# A minibinder on the surface of GrpE

The binder covered a stretch of short strands and loops on GrpE, a protein from Chloroflexota. An exposed phenylalanine and proline formed a nonpolar patch there, with glutamates, a lysine and an arginine around it. The binder, 64 residues long, met this surface with its second and third helices and the loop between them.

The target sequence: MEREHRERKPKAETEEVVDADSESPKRLLEEQTAKAEGYLNSWKRSQADFENYKKRAEQERQETSAYANATLVSSLLPVLDDLERALDTLDASVAGLTWIEGIKLVYRKLAATLESQGLRVIQSTGVTFDPKFHEAMMQVPGPEGKVVGELQKGYTLRDRVLRPAMVKVGNGEPAE

The starting binder: MLEKLRRLYRKMPPELQAIMRELYREVYERYKGSPDFEEPKPRRIKGIIIQAKFKLRERARAAQ

The two are predicted to dock like this:
Amino acid sequence: MEREHRERKPKAETEEVVDADSESPKRLLEEQTAKAEGYLNSWKRSQADFENYKKRAEQERQETSAYANATLVSSLLPVLDDLERALDTLDASVAGLTWIEGIKLVYRKLAATLESQGLRVIQSTGVTFDPKFHEAMMQVPGPEGKVVGELQKGYTLRDRVLRPAMVKVGNGEPAE
Amino acid sequence: MLEKLRRLYRKMPPELQAIMRELYREVYERYKGSPDFEEPKPRRIKGIIIQAKFKLRERARAAQ
């Protein structure tokens, strides 16, 4: 039977072949494990991308809702300008009439209503010029970098500038 | 006007250019998405130049 061990070659050949074959299944298992890890990592990345997309989409939806009236409010700014100008230019002979005080009250209610929606007047005269909020129409003698005059009111709606304040900015030269 | 402002930017010192880029980003975020938003807007860029030069001068004084 020792010879049959030779031809158990099955054993010798089989052992060699069996040993080589047993290493082949290990290689295949390692390859499948690496593939599975790759798929898992791709899936995790896709989930993270989707979650980021969802978060961004919800933020955009909330911003759209918060600013839905921005176009309407912006179109009202010239009306506010004209109403303020009309009240500011009243002849002194009629400025004290009771119905004028009533109109001033209506103007204040309108302004308060817009303020409740997040409209704010941009602070201008006397502050440091800030290009986030002001547009310099001209530079004039006065303190450098300071707003020395307001030509038109600016407004923000919440975090956005609807219209910058149009201003005159000091150039650092003495007034005169 | 816009081309003149681009030419001015290219000739600015690197420190001023860096201040300009940061200011432009900050300002853009305040206006982005607003009604009647104009981009680029030369008058807004002029305002950014004014402030950037002021910031650079203040930095030079503080370094003395």

All structures were predicted, and every change in binding came from a computational assessment of those structures, not from experiment. Each variant was compared with its parent sequence, the best design up to that point.

## The binder's third helix

The mutation Q51A shortened a glutamine in the third helix that had rested against the target's Pro131. The calculation favored the variant, and it became the parent sequence. Ala51 kept the contact with Pro131 and also met Phe129. A methyl group probably suited this nonpolar patch better than a longer side chain ending in a polar amide.

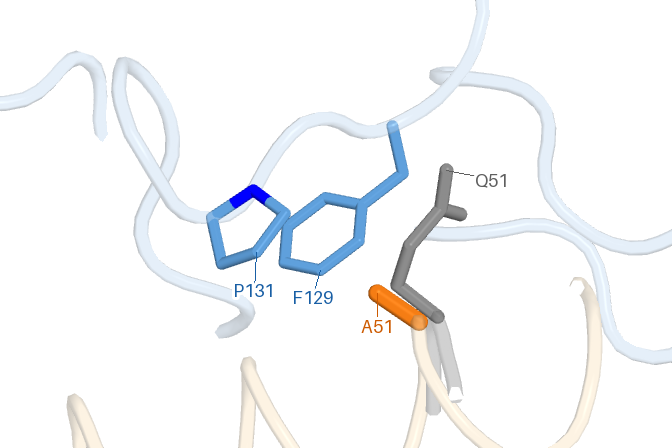
Q51A beside the target's Phe129 and Pro131, with the old side chain in gray, the new one in orange and target residues in blue. Only one of the repeated predictions is pictured each time, with dashes for its possible hydrogen bonds; the text goes by what most predictions agree on, which may be fewer bonds.

Near the start of the same helix, Lys41 formed a salt bridge with the target's Glu135, and K41R exchanged it for arginine. Predicted binding was essentially unchanged, so the parent sequence stayed. Arg41 made the same salt bridge, while the binder's Arg30 gained a hydrogen bond to the backbone of the target's Asp159. Either positive side chain appeared able to do the job.

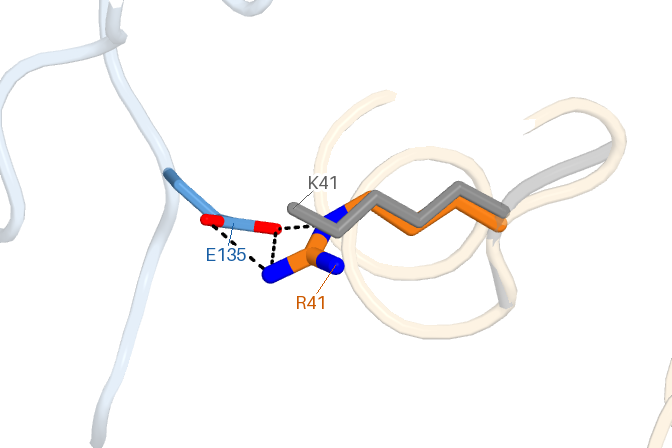
K41R and the target's Glu135.

I50V removed one carbon from an isoleucine that packed against the target's Phe129 and Gln139. This variant was predicted to bind more weakly and was dropped. Val50 only grazed those residues, and new contacts elsewhere, from the binder's Arg30 to Asp159 and from its Phe54 to Val169, did not compensate. Nonpolar packing depends on close approach, and valine was probably too short.

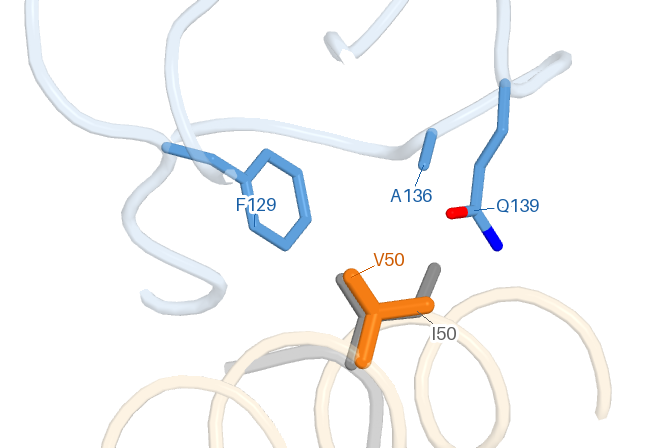
I50V with the target's Phe129, Ala136 and Gln139.

Farther along the helix, R57P put proline in place of an arginine that paired with the target's Glu144. The result was a large predicted loss, and the variant was rejected. No reliable bound arrangement emerged. Proline lacks both the positive charge and the backbone NH that a helix uses for hydrogen bonding, so the missing salt bridge, a distorted helix or both could have been responsible.

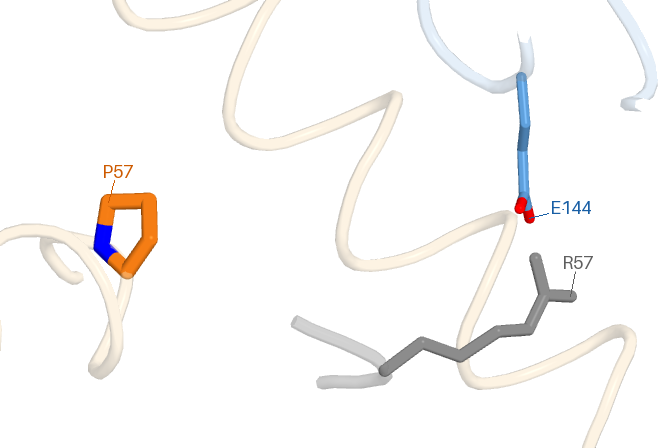
R57P near the target's Glu144, with the variant overlaid on the earlier design's pose.

## Beside the target's Glu135

The binder's Arg43 lay against the target's Glu135 and Met137, and R43E reversed its charge. Predicted binding was reduced, and the mutation was not kept. Glu43 still touched Glu135 but no longer packed against Met137. Two negative groups now sat close together, and their repulsion was the likely cost.

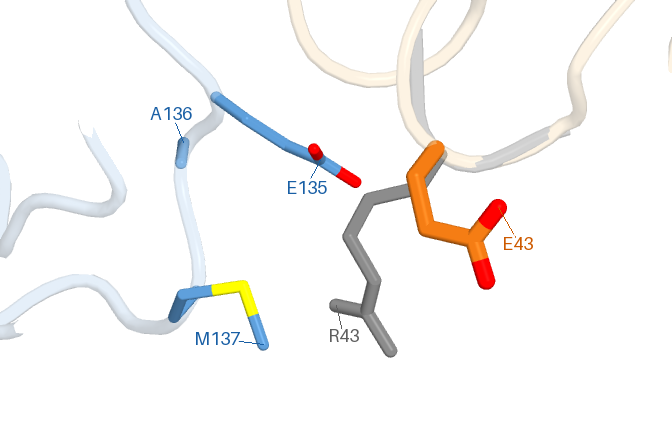
R43E with the target's Glu135, Ala136 and Met137.

R43D replaced the same arginine, the neighbor of Glu135 and Met137, with aspartate. The calculation strongly disfavored it, leaving Arg43 in place. Asp43 also brought a negative charge up to Glu135, and an added contact between the binder's Phe54 and the target's Val169 did not rescue it. Aspartate may have fared worse than glutamate because its shorter side chain has less freedom to turn away and is less suited to a helix.

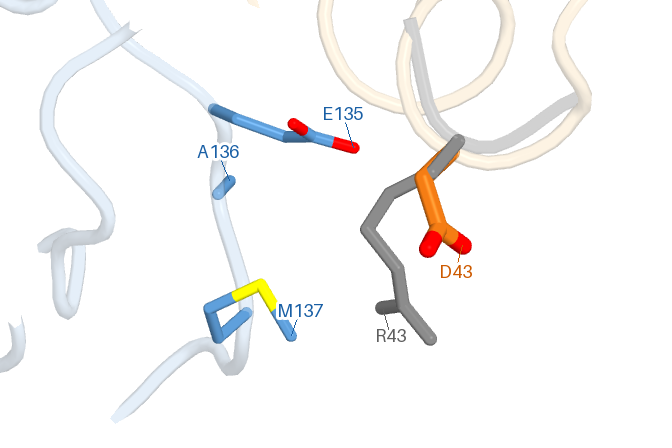
R43D with the target's Glu135, Ala136 and Met137.

## The connecting loop and the face of the third helix

In the binder's loop, Pro35 touched the target's Ala70, Thr71, Ser74 and Leu162. P35G changed it to glycine. A predicted loss followed, and proline was retained. Gly35 made no lasting contact. The hydrogen bond from the binder's Ser34 to the backbone of Val161 also disappeared, as did the salt bridge from its Lys41 to Glu135. Trading a rigid ring for the most flexible residue probably loosened the loop as well as removing a packing surface.

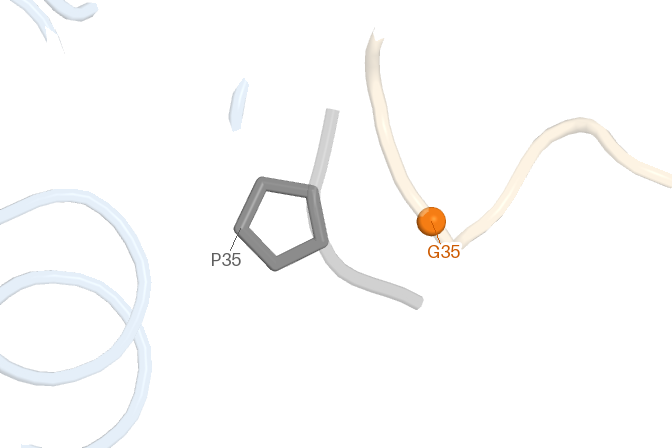
P35G, with the old binder overlaid on the new pose and no target residue near enough to be drawn.

G47I added a branched side chain in the third helix, where glycine had only brushed the target's Phe129 and Pro131. The variant was predicted to bind far more weakly and was discarded. The complex could not be modelled with confidence. A plausible reading was that the helix passed too close to the target here to admit isoleucine. A residue with little contact can still matter because of the room it leaves.

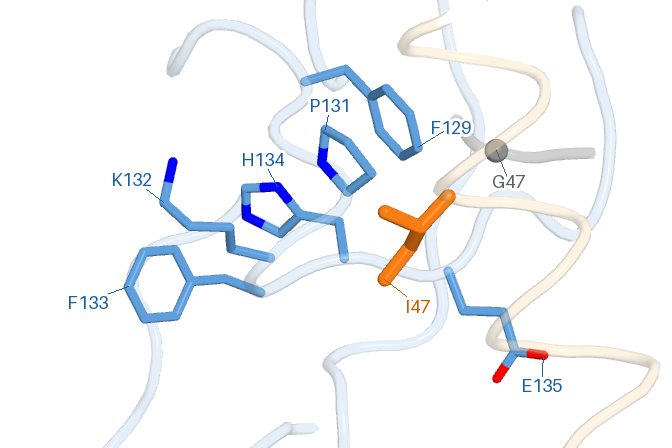
G47I with the target's Phe129 and Pro131 through Glu135, the variant overlaid on the earlier design's pose.

The binder's Phe54 rested on the target's Glu144 and Gly145, and F54L swapped its aromatic ring for a smaller aliphatic group. Predicted binding improved, and the new parent sequence carried both Q51A and F54L. Leu54 touched the same residues, while the binder's Ala51 lost its contact with Phe129. These contacts did not explain the gain, although leucine may have fitted the local surface more easily than a rigid ring.

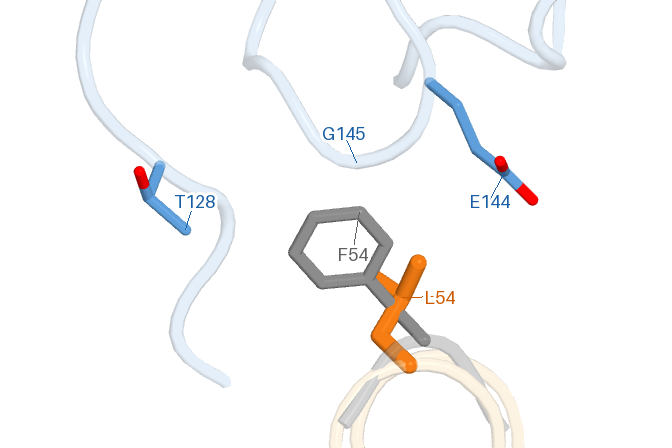
F54L with the target's Thr128, Glu144 and Gly145.

A51L enlarged the alanine that now packed only against the target's Pro131. It was disfavored by the calculation, so alanine stayed. Leu51 touched Pro131 but found no further partner. Since alanine had outperformed both glutamine and leucine, small size seemed to matter more at this position than added nonpolar surface.

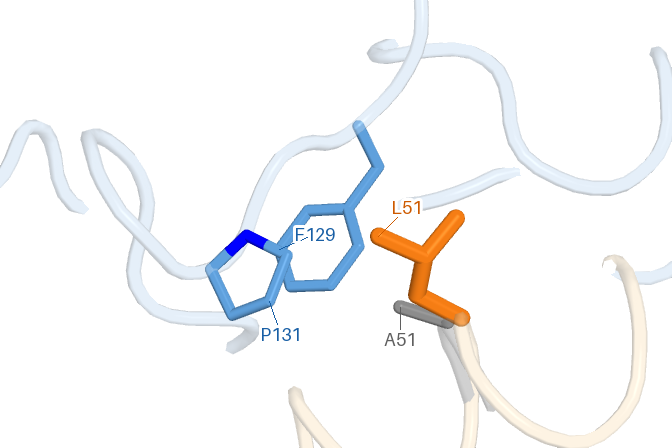
A51L beside the target's Phe129 and Pro131.

## The charged margins and the Phe129 patch

K41G removed the lysine side chain that lay against the target's Glu135 and formed a salt bridge with it. Predicted binding was reduced, and the parent sequence was kept. Gly41 had no persistent contact, although the binder's Arg43 and Arg44 both took up salt bridges with Glu135 and its Ala51 regained Phe129. With arginine tolerated here and glycine not, the cost may have come from losing positive charge or from making the start of the helix more flexible.

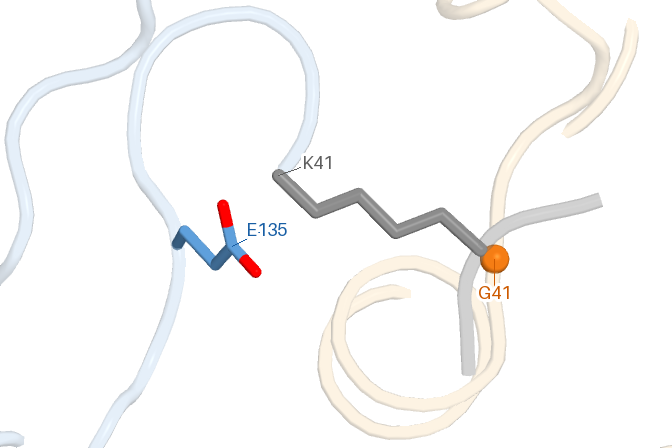
K41G and the target's Glu135.

Back in the loop, Gly33 made only slight contact with the target's Arg160. G33Q gave it a glutamine side chain. The variant was predicted to bind more weakly and was set aside. Gln33 did pack against Arg160, so more contact had not meant a better prediction. Glycine can adopt backbone angles that strain other residues, and the loop may have relied on that freedom.

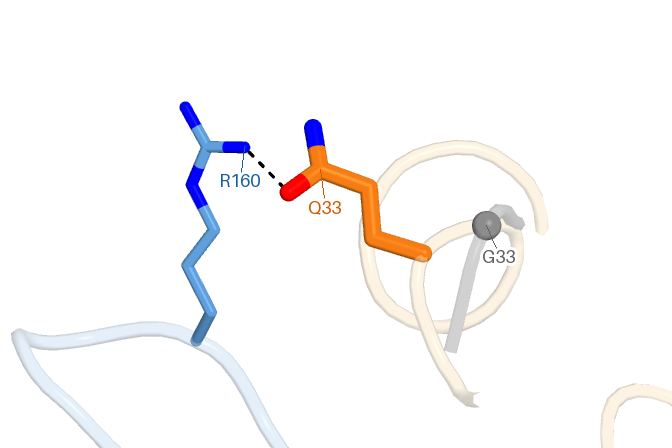
G33Q and the target's Arg160.

Its neighbor Lys32 also just skimmed the target's Arg160, and K32E turned it from positive to negative. This brought a large predicted loss, and lysine remained. Glu32 was still only marginally in contact with Arg160, while the binder's Pro35 lost its hold on Thr71. An acid near an arginine might have looked attractive, but no salt bridge formed. The contacts did not account for so large an effect; longer-range repulsion from acidic target residues such as Asp159 was one possibility.

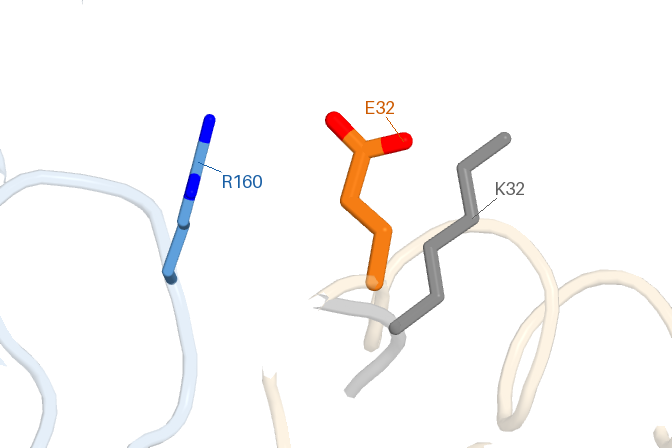
K32E and the target's Arg160.

I50S placed a small polar residue where isoleucine packed against the target's Phe129 and Gln139. Predicted binding was sharply reduced, and the variant was rejected. It yielded no dependable model of the complex. Valine had already been disfavored here, and serine removed still more nonpolar surface, which suggested that the full bulk of isoleucine helped anchor the helix.

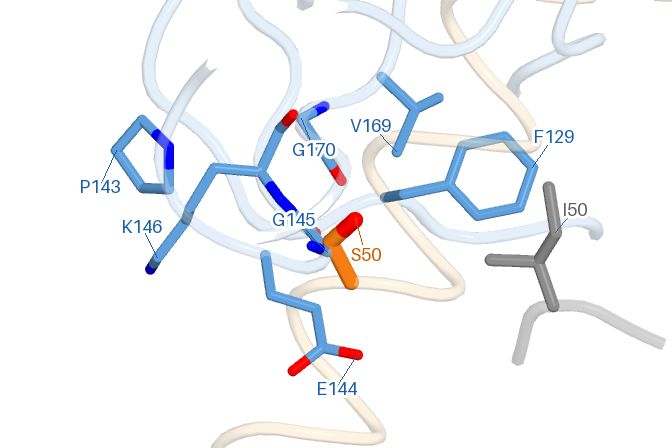
I50S among target residues including Phe129, Glu144, Gly145 and Val169, with the variant overlaid on the earlier design's pose.

## The start of the third helix and the adjoining loop

P40M replaced a proline at the start of the third helix that had no stable contact with the target. The calculation favored this variant, and P40M joined Q51A and F54L in the parent sequence. Met40 made no stable contact either. Elsewhere, the binder's Arg43 and Arg44 formed salt bridges with Glu135, and its Ala51 met Phe129 again. In the loop, Ser34 lost its hydrogen bond to the target's Val161, and Pro35 left Ala70 and Thr71. The effect was probably indirect, with removal of proline's backbone constraint letting the helix settle differently.

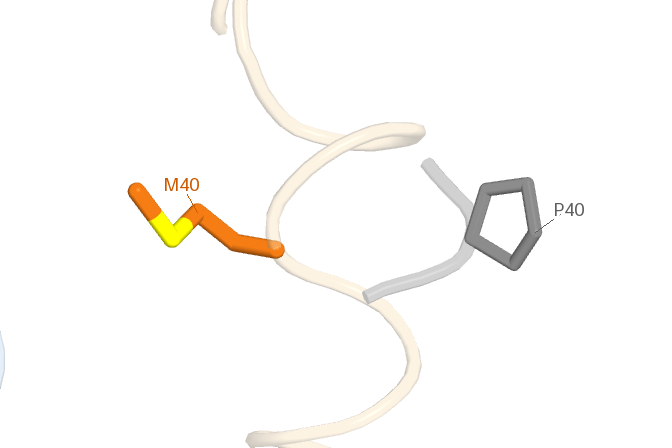
P40M, with the old binder overlaid on the new pose and no target residue near enough to be drawn.

R44Q neutralized an arginine that now formed a salt bridge with the target's Glu135. Predicted binding stayed about the same, and the mutation was not adopted. Gln44 scarcely reached Glu135. The binder's Ser34 and Pro35 recovered their contacts with Val161, Ala70 and Thr71, while its Ala51 lost Phe129. These changes may have balanced out, or the salt bridge may have been dispensable with Arg43 still serving Glu135.

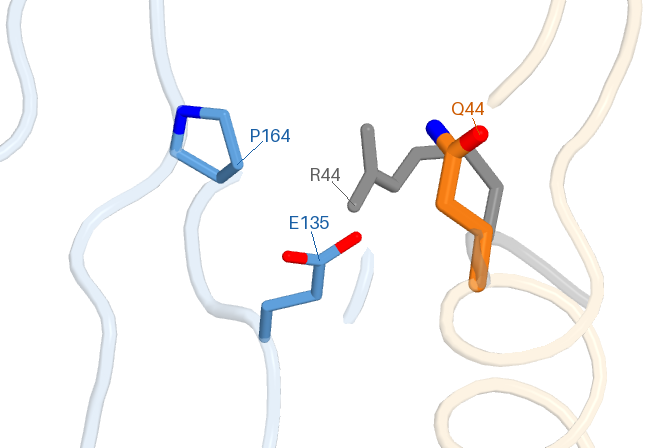
R44Q with the target's Glu135 and Pro164.

K32Q put a neutral amide in place of the loop lysine that lightly touched the target's Arg160. The outcome was a predicted loss, so the parent sequence stood. The backbone of Gln32 formed a hydrogen bond to Arg160, and the binder's Ser34 and Pro35 regained their contacts with Val161, Ala70 and Thr71. However, its Tyr31 lost Pro164 and its Ala51 lost Phe129. Lysine ranked above both glutamine and glutamate, with the acid costing more, which was consistent with a preference for positive charge here.

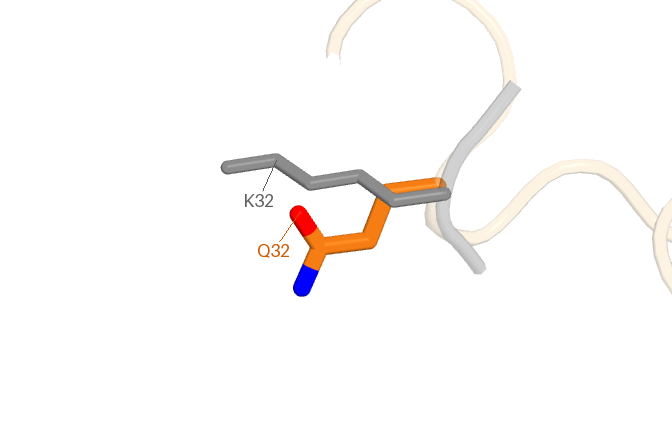
K32Q, with no target residue near enough to be drawn.

## The interface as a whole

The best design carried P40M, Q51A and F54L. It was predicted to bind far more tightly than the starting binder, and its interface was modelled with confidence.

Its sequence: MLEKLRRLYRKMPPELQAIMRELYREVYERYKGSPDFEEMKPRRIKGIIIAAKLKLRERARAAQ

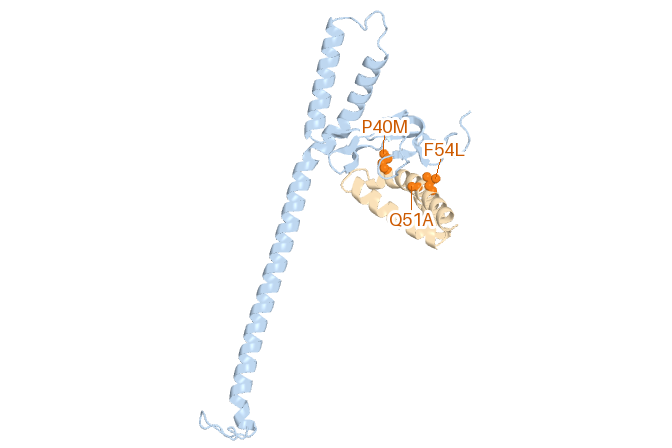
The final complex, with the target in pale blue, the binder in pale orange and the side chains that differ from the start as orange spheres.

The predictions favored a close, nonpolar fit around the target's Phe129 and Pro131. On the binder, this meant isoleucine at position 50 rather than something smaller, alanine at 51 rather than something larger, and glycine rather than isoleucine at 47. Leucine was preferred to phenylalanine at 54, against the target's Glu144 and Gly145.

The binder's Ile48 and Val27 also covered Pro131. Its Glu26 paired with the target's Lys132, and its Arg30 and Tyr31 added packing and hydrogen bonds to the target's backbone at Asp159, Val161 and Lys132. These binder positions were never mutated, so their preferences remained untested.

At the margins, the predictions favored positive side chains: arginine at 43 beside the target's Glu135, lysine or arginine at 41, and lysine at 32. Arg57 paired with the target's Glu144, though it was compared only with proline, and position 44 tolerated glutamine. The backbone appeared best served by Gly33 and Pro35 in the loop and by methionine rather than proline at 40. The changes to avoid most, by these predictions, were acids at 32 or 43, bulk at 47, a small polar residue at 50 and proline at 57.